A binder for this site on the iron-sulfur cluster assembly accessory protein of Corynebacterium faces mixed chemistry: a nonpolar patch of proline, phenylalanine and leucine lies between positively charged lysines and loops with exposed backbone groups. All structures and binding outcomes here are computed predictions, with no experimental measurement behind them.

Target sequence: MTTPTTNTGVIVTPEAVAKAKALIAQEEDGDKYFLRLAVAAGGCAGLQYRLEFQTELLDGDKIDDYDGLRFVVDKKSVPFLMGATVKFEDTLQSSGFAIENPNATGSCACGDSFN

Starting minibinder, 94 residues: SRLKRALLRQIRVLFYAADYFGPGDLELNRDTDIYIDQIIRLVRGHRRIARRFRRAKRAVRRVIRKAEKGKNIDREIRDFRREVRRAERFVRNN

Backbone model:
């Protein structure tokens, strides 16, 4: 559960870091961007993940540096995301970021659902 | 058991969320209410466990209602923690 090296409590895999940095490199002013993971109301389970590139920090944001990638979790999302992992999957059925979260309460077919 | 371990993780989330409750964090309070609904759905076949989480849900609803009015919520937060602790003890013992 607890990792001594993170402020966010979230692990970002090397593949996810590499993909995020590649996406940022496509942007004209990419060095202003960071990757935010948040939990918000929505989705078929009632909560959903939001994984977004943003440029503006909020008060109380937790920030980790993953090989030059700034990774951010807003303070309200931290309780729900402790011990989660951000992965990047490139399989025959899907390609994209995926969240593995031991705190999730159920399953849902929606890819963005908090599960 | 896998359910027991999952419930204990979710209880830890509720305790941690309670440390952040405040009048200015209405979104967190509401997200916590939704999270408890998810737990209740997970355990709906376990009547006694579900009852414990329904009590915690009522407590967080009191936090939300008072927080929306801008009132002090210290007692309501303590009540919520108490209900979560009761749920924890029940899960550990059953």
């Amino acid at each position: 559960m607890t990792t001594p090296t993170t402020n966010t409590g979230v692990i970002v895999t090397p593949e996810a870091v590499a993909k995020a940095k590649a996406l940022i490199a496509q942007e004209e002013d990419g060095d202003k961007y960071f990757l935010r993971l948040a939990v918000a109301a929505g989705g078929c389970a009632g909560l959903q993940y939001r994984l977004e590139f943003q440029t503006e920090l909020l008060d109380g944001d937790k920030i980790d540096d993953y090989d030059g990638l700034r990774f951010v979790v807003d303070k309200k999302s931290v309780p729900f995301l402790m011990g989660a992992t951000v992965k990047f999957e490139d399989t025959l059925q899907s390609s994209g970021f995926a969240i593995e979260n031991p705190n999730a309460t159920g399953s849902c077919a929606c890819g963005d659902s908090f599960n | 058991s896998r359910l027991k371990r999952a419930l204990l993780r979710q209880i830890r989330v509720l305790f941690y969320a309670a440390d952040y409750f405040g009048p200015g964090d209405l979104e967190l309070n509401r997200d916590t209410d939704i999270y408890i609904d998810q737990i209740i759905r997970l355990v709906r076949g376990h009547r006694r466990i579900a009852r414990r989480f329904r009590r915690a849900k009522r407590a967080v609803r009191r936090v939300i209602r008072k927080a929306e009015k801008g009132k002090n919520i210290d007692r309501e937060i303590r009540d919520f923690r108490r209900e979560v602790r009761r749920a924890e003890r029940f899960v550990r013992n059953n």

The binder meets the site with its first two helices. Every mutation is in the binder, and each round is built on, and compared with, the best design so far.

## Round 1

Ile39, a helix 2 residue that grazes target Thr105, changes to Tyr. With this mutation applied, predicted binding is greatly reduced. The binder has no reliable placement on the target, perhaps because the larger ring disturbs the packing of its helices. Ile39 stays.

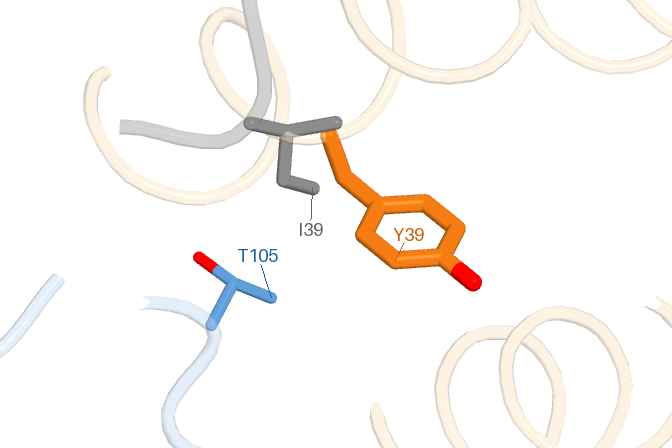
Ile39 to Tyr near target Thr105, with the old side chain gray, the new one orange and the target blue. Only one of the repeated predictions is pictured each time, with dashes for its possible hydrogen bonds; some don't hold up in repeat predictions, and the text doesn't count them.

## Round 2

The mutations are Tyr16 to Arg, Asp31 to Leu and Gln38 to Glu. In helix 1, Tyr16 rests on target Val78, Pro79 and Met82. In helix 2, Asp31 touches target Leu47 and Phe80 and forms a salt bridge with Lys76, while Gln38 hydrogen-bonds to target Thr105 and the Ala45 backbone.

The variant's predicted affinity is higher than that of the starting design, and all three mutations carry forward. Arg16 hydrogen-bonds to the target's Pro79 backbone, Leu31 lies against target Ala40, Lys76 and Phe80, and Glu38 touches target Ala45 and Thr105. Binder Arg9 also gains a hydrogen bond to the target's Pro102 backbone. Leucine plausibly suits the nonpolar patch better than a carboxylate, though its contribution is not isolated.

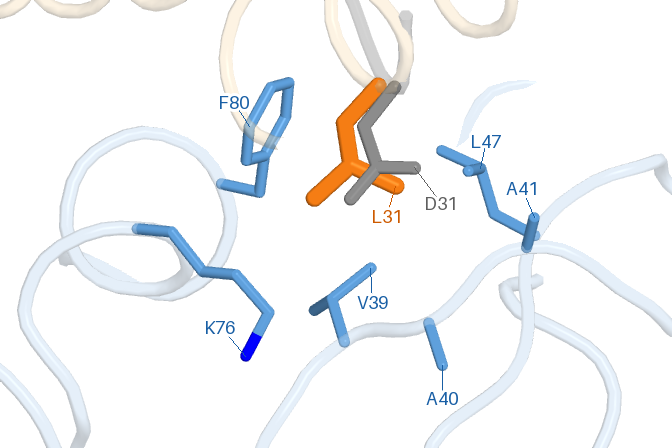
Asp31 to Leu among target Ala40, Leu47, Lys76 and Phe80.

## Round 3

Val60, in helix 3 and without lasting target contact, changes to Leu. Modelled binding improves, and Leu60 is kept. It also stays clear of the target, so contacts do not explain the gain; better packing within the binder is one possibility.

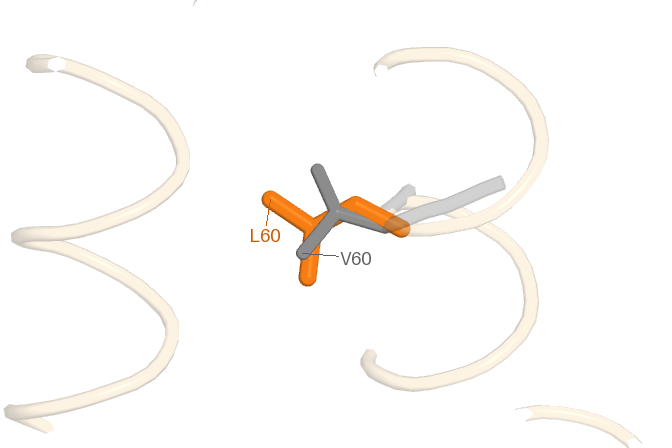
Val60 to Leu, with no target residue near enough to draw.

## Round 4

Helix 2 receives Ile34 to Trp, Glu38 to Phe and Arg41 to Asn. On the target, Ile34 touches Ala41, Gly46 and Leu47, Glu38 touches Ala45 and Thr105, and Arg41 grazes Ala45.

This interface is predicted to bind far worse, and the variant is dropped. Trp34 hydrogen-bonds to the target's Gly46 backbone but leaves Leu47, Phe38 meets target Ala45, Gly46 and Asn115, and Asn41 has no stable partner. Binder Arg9, Gln10 and Tyr20 all lose contacts, suggesting that the large rings shift the whole binder.

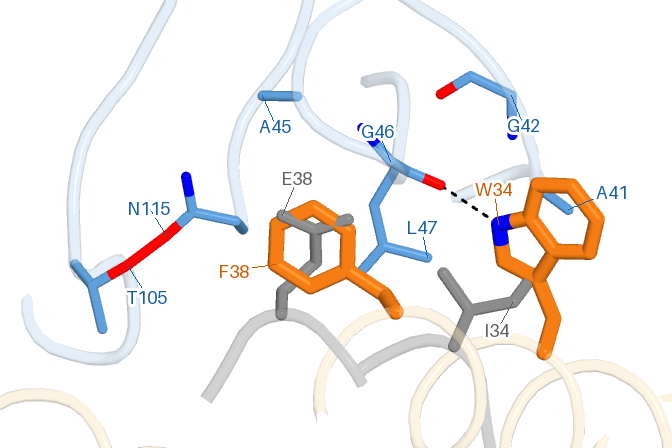
Ile34 to Trp and Glu38 to Phe near target Ala41, Ala45, Gly46 and Leu47.

## Round 5

This round combines Val13 to Ile, Arg16 to Phe, Leu28 to Trp and Arg30 to Phe. Val13 touches target Phe80 and Asn103, and Arg16 hydrogen-bonds to target Pro79 and Asn103. Leu28 rests on target Lys76 and Phe80, and Arg30 skims target Ala41.

With these applied, predicted binding is sharply reduced, and none is kept. No dependable bound arrangement emerges. Crowding near target Phe80 and loss of the arginine's hydrogen bonds are both plausible causes.

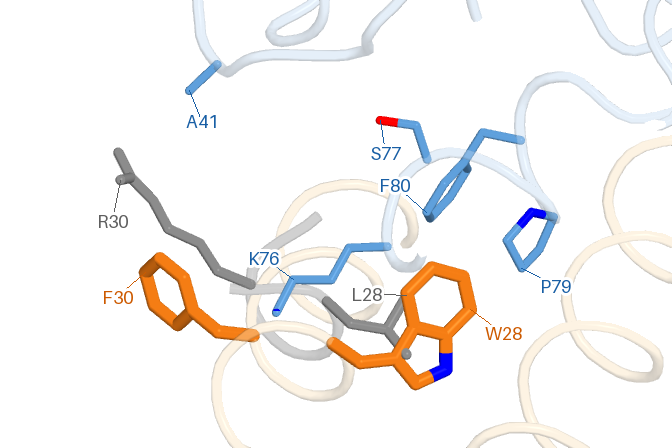
Leu28 to Trp and Arg30 to Phe near target Ala41, Lys76 and Phe80.

## Round 6

Asn29 to Leu, Asp33 to Glu and Leu42 to Lys in helix 2 join Asn94 to Gln at the chain's end. Leu42 brushes target Thr105, and the others have no persistent target contact.

Computed affinity is higher than for the best design so far, and all four carry forward. Their contacts are essentially unchanged and do not account for the gain. Leucine and glutamate favor helices more than asparagine and aspartate do, so helix 2 may be steadier.

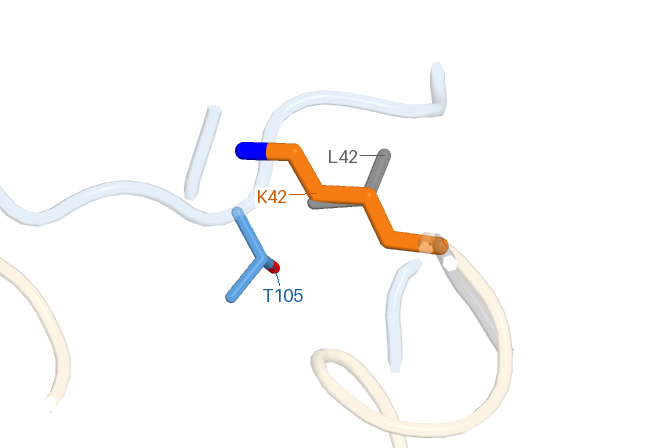
Leu42 to Lys beside target Thr105.

## Round 7

The mutations are Val13 to Ile, Tyr20 to Gln and Leu28 to Met. Val13 and Leu28 both touch target Phe80, while Tyr20 in helix 1 covers target Lys75, Val78 and Pro79.

Predicted binding suffers badly, and the set is discarded. Ile13 adds target Pro79, Gln20 retains only target Lys75, hydrogen-bonding to its backbone, and Met28 keeps the same partners. Binder Arg16 loses its hydrogen bond to target Pro79, so slightly larger side chains may be unseating helix 1.

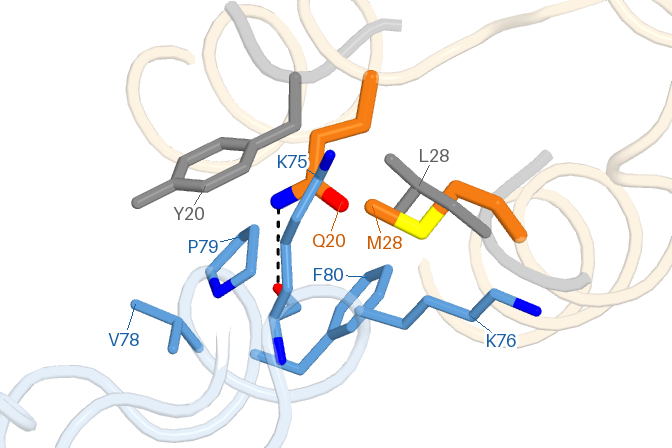
Tyr20 to Gln and Leu28 to Met near target Lys75, Lys76, Pro79 and Phe80.

## Round 8

Helix 2 receives Glu27 to Tyr, Leu31 to Trp and Glu38 to Asp. Glu27 lies along target Lys76, Leu31 against target Ala40, Lys76 and Phe80, and Glu38 against target Ala45 and Thr105.

The variant is expected to bind far worse and is set aside. Its position on the target is uncertain; tryptophan may be too large for the space that leucine fills.

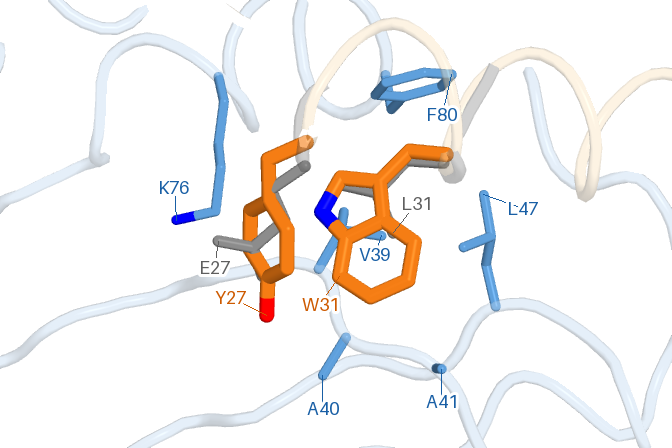
Leu31 to Trp and Glu27 to Tyr near target Ala40, Lys76 and Phe80.

## Round 9

Arg16 to Gln accompanies Glu27 to Trp and Glu38 to Ile. Arg16 engages target Pro79, Met82 and Asn103, Glu27 touches target Lys76, and Glu38 touches target Ala45 and Thr105.

With these applied, modelled binding is greatly reduced, and none is retained. Gln16 keeps only target Pro79, without a hydrogen bond, Trp27 stays on target Lys76, and Ile38 trades target Thr105 for Leu47. The lost hydrogen bonds and the lost negative charge beside the lysine may both contribute.

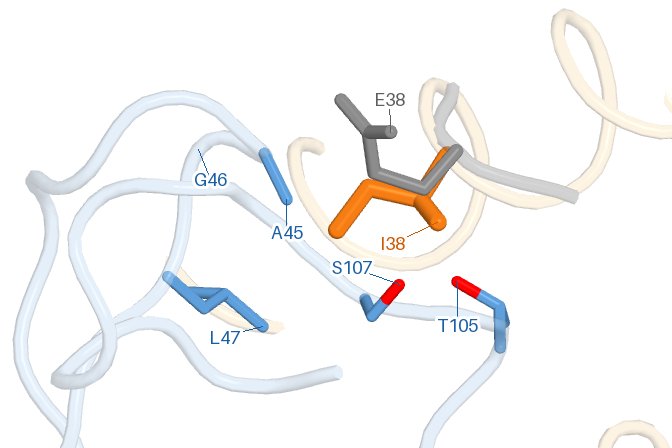
Glu38 to Ile near target Ala45, Leu47 and Thr105.

## Round 10

Tyr20, which covers target Lys75, Val78 and Pro79, changes to Asn. Predicted affinity is similar to that of the best design so far, which keeps Tyr20. Asn20 only grazes target Lys75 and Pro79, so the ring appears dispensable. This casts more suspicion on Ile13 and Met28 in round 7.

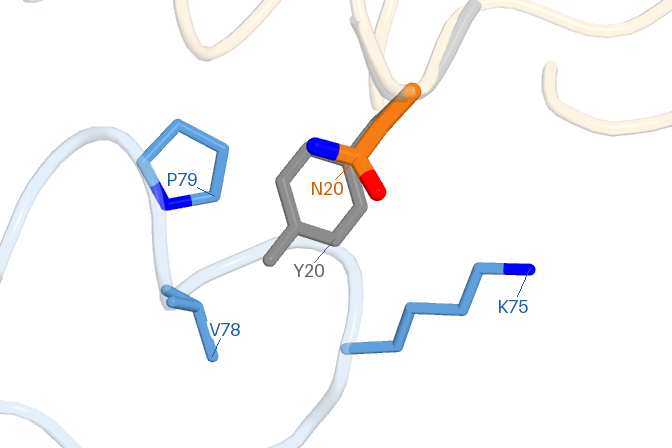
Tyr20 to Asn beside target Lys75, Val78 and Pro79.

## Round 11

The mutations are Arg16 to Asp, Ala17 to Tyr and Leu31 to Ala. Arg16 and Ala17 both meet target Pro79, and Leu31 meets target Ala40, Lys76 and Phe80.

Computed binding suffers heavily, and the variant is dropped. No well-defined complex forms in the prediction. Any of the three could be responsible: the aspartate side chain cannot donate hydrogen bonds, tyrosine may crowd the proline, and alanine covers less nonpolar surface.

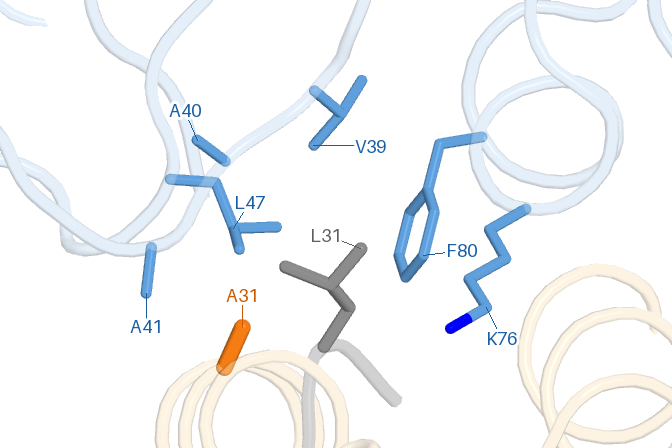
Leu31 to Ala near target Ala40, Lys76 and Phe80.

## Round 12

Ala56, a helix 3 residue with no stable target contact, changes to Leu. The variant is predicted to bind about as well as before, and Ala56 stays. Leu56 also finds no target partner; adding leucine to this helix is apparently not a general benefit.

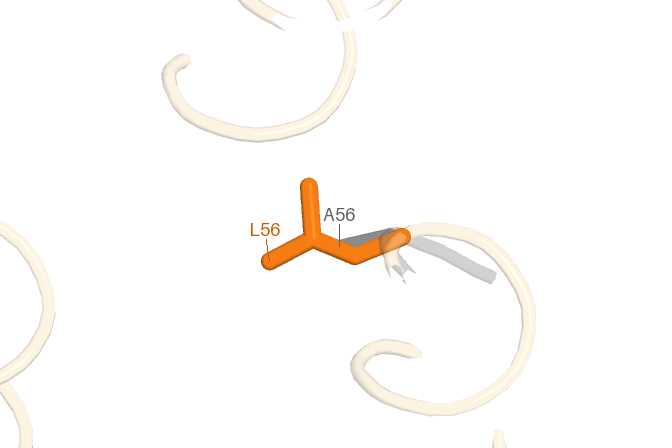
Ala56 to Leu, with no target residue within drawing range.

## Round 13

This round combines Tyr20 to Trp, Glu27 to Trp and Ile39 to Tyr. Tyr20 rests on target Lys75, Val78 and Pro79, Glu27 touches target Lys76, and Ile39 skims target Thr105.

With these applied, predicted binding is sharply reduced, and all are discarded. The binder cannot be placed reliably. Tyr39 alone has that effect in round 1 and may suffice here.

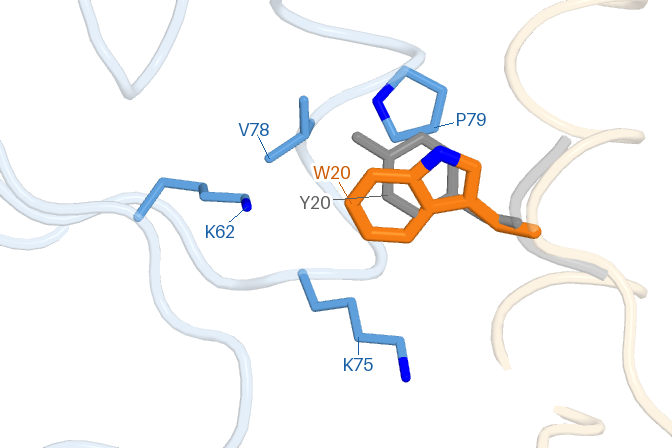
Tyr20 to Trp near target Lys75, Val78 and Pro79.

## Round 14

The mutations are Arg9 to Lys, Gln10 to Ser, Tyr20 to Glu and Asp25 to Phe. In helix 1, Arg9 and Gln10 hydrogen-bond to the target backbone at Pro102 and Ala104, respectively. Tyr20 covers target Lys75, Val78 and Pro79, and the loop residue Asp25 brushes that lysine.

Predicted affinity is lower than for the best design so far, which stands. Lys9 and Ser10 lose the backbone bonds, probably for lack of reach, and Glu20 disengages. Phe25 settles on target Lys75 and Lys76, while binder Leu28 loses the latter.

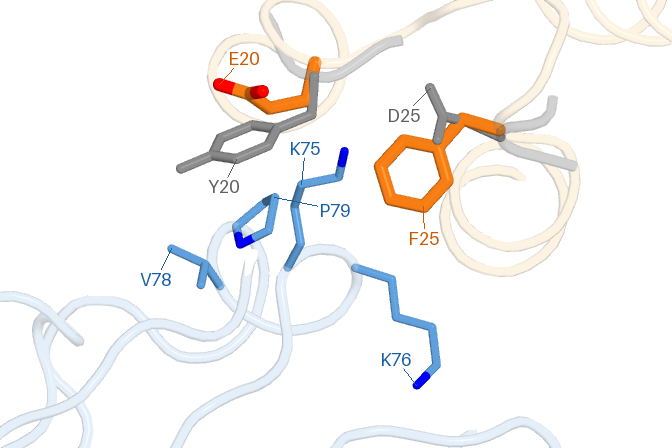
Tyr20 to Glu and Asp25 to Phe near target Lys75, Lys76 and Pro79.

## Round 15

Asp25 to Glu accompanies Leu31 to Trp and Thr32 to Asp. Asp25 grazes target Lys75, Leu31 sits against target Ala40, Lys76 and Phe80, and Thr32 skims that phenylalanine.

Modelled binding suffers greatly, and none is kept. Trp31 adds target Val39 and Leu47, but Glu25 disengages and binder Glu38 leaves target Ala45 and Thr105. The ring may displace helix 2, and Asp32 puts a possibly unfavorable charge near target Phe80.

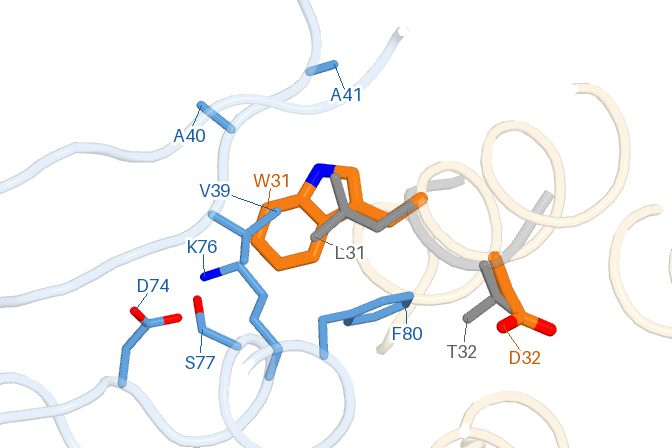
Leu31 to Trp and Thr32 to Asp near target Val39, Ala40, Lys76 and Phe80.

## Round 16

Glu38, which touches target Ala45 and Thr105, reverts to Gln. The interface is expected to bind much the same, and Glu38 stays. Gln38 hydrogen-bonds to the target's Ala45 backbone and touches Leu47, while binder Tyr35 loses target Thr105. The gain in round 2 therefore probably comes from Arg16, Leu31 or both.

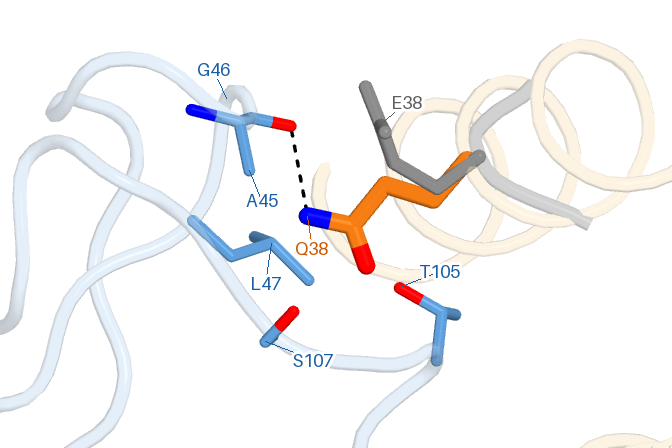
Glu38 to Gln near target Ala45, Leu47 and Thr105.

## Round 17

Glu27, which lies along target Lys76, changes to Tyr. With this applied, predicted binding is reduced, and Glu27 stays. Tyr27 keeps the lysine contact and adds a hydrogen bond to the target's Ala41 backbone, which apparently does not make up for the lost complementary charge.

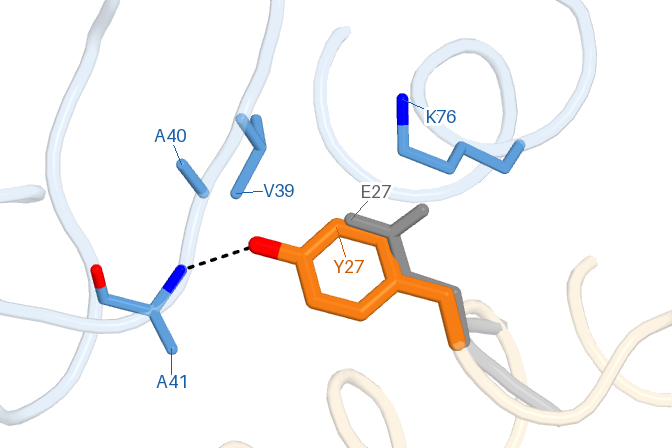
Glu27 to Tyr near target Ala41 and Lys76.

## What the predictions favor

The best design overall comes from round 6 and is predicted to bind far better than the start, with a confidently modelled interface. It carries Tyr16 to Arg, Asn29 to Leu, Asp31 to Leu, Asp33 to Glu, Gln38 to Glu, Leu42 to Lys, Val60 to Leu and Asn94 to Gln.

Final sequence: SRLKRALLRQIRVLFRAADYFGPGDLELLRLTEIYIDEIIRKVRGHRRIARRFRRAKRALRRVIRKAEKGKNIDREIRDFRREVRRAERFVRNQ

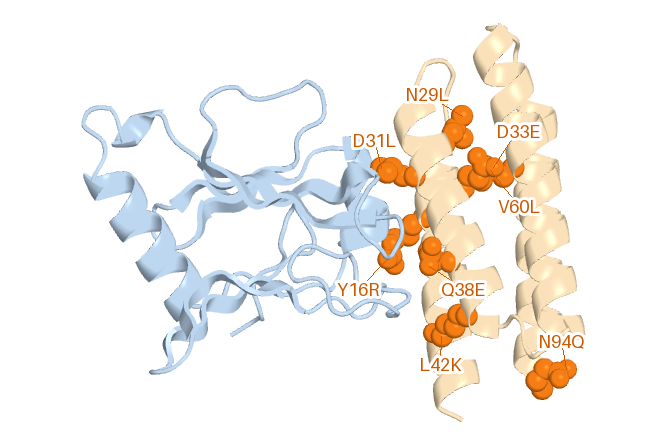
The final complex, with the target pale blue, the binder pale orange and side chains that differ from the start as orange spheres.

The predictions favor moderately sized aliphatic residues around target Phe80, supplied by binder Val13, Leu28 and Leu31, with Ala17 against target Pro79 and Ile34 against target Leu47. Binder Tyr35, never varied, links this patch to the target's Asn103 backbone. Around it, they favor long hydrogen-bond donors at binder positions 9, 10 and 16, and glutamate at 27 beside target Lys76. Position 20 accepts Tyr or Asn and position 38 Glu or Gln, while mutations away from the interface, such as Val60 to Leu, can also help.

The predictions disfavor new aromatic rings in or beside the interface. Only Tyr27 and Tyr39 show this in isolation, but every variant that adds such a ring is predicted to bind worse, even where it gains contacts.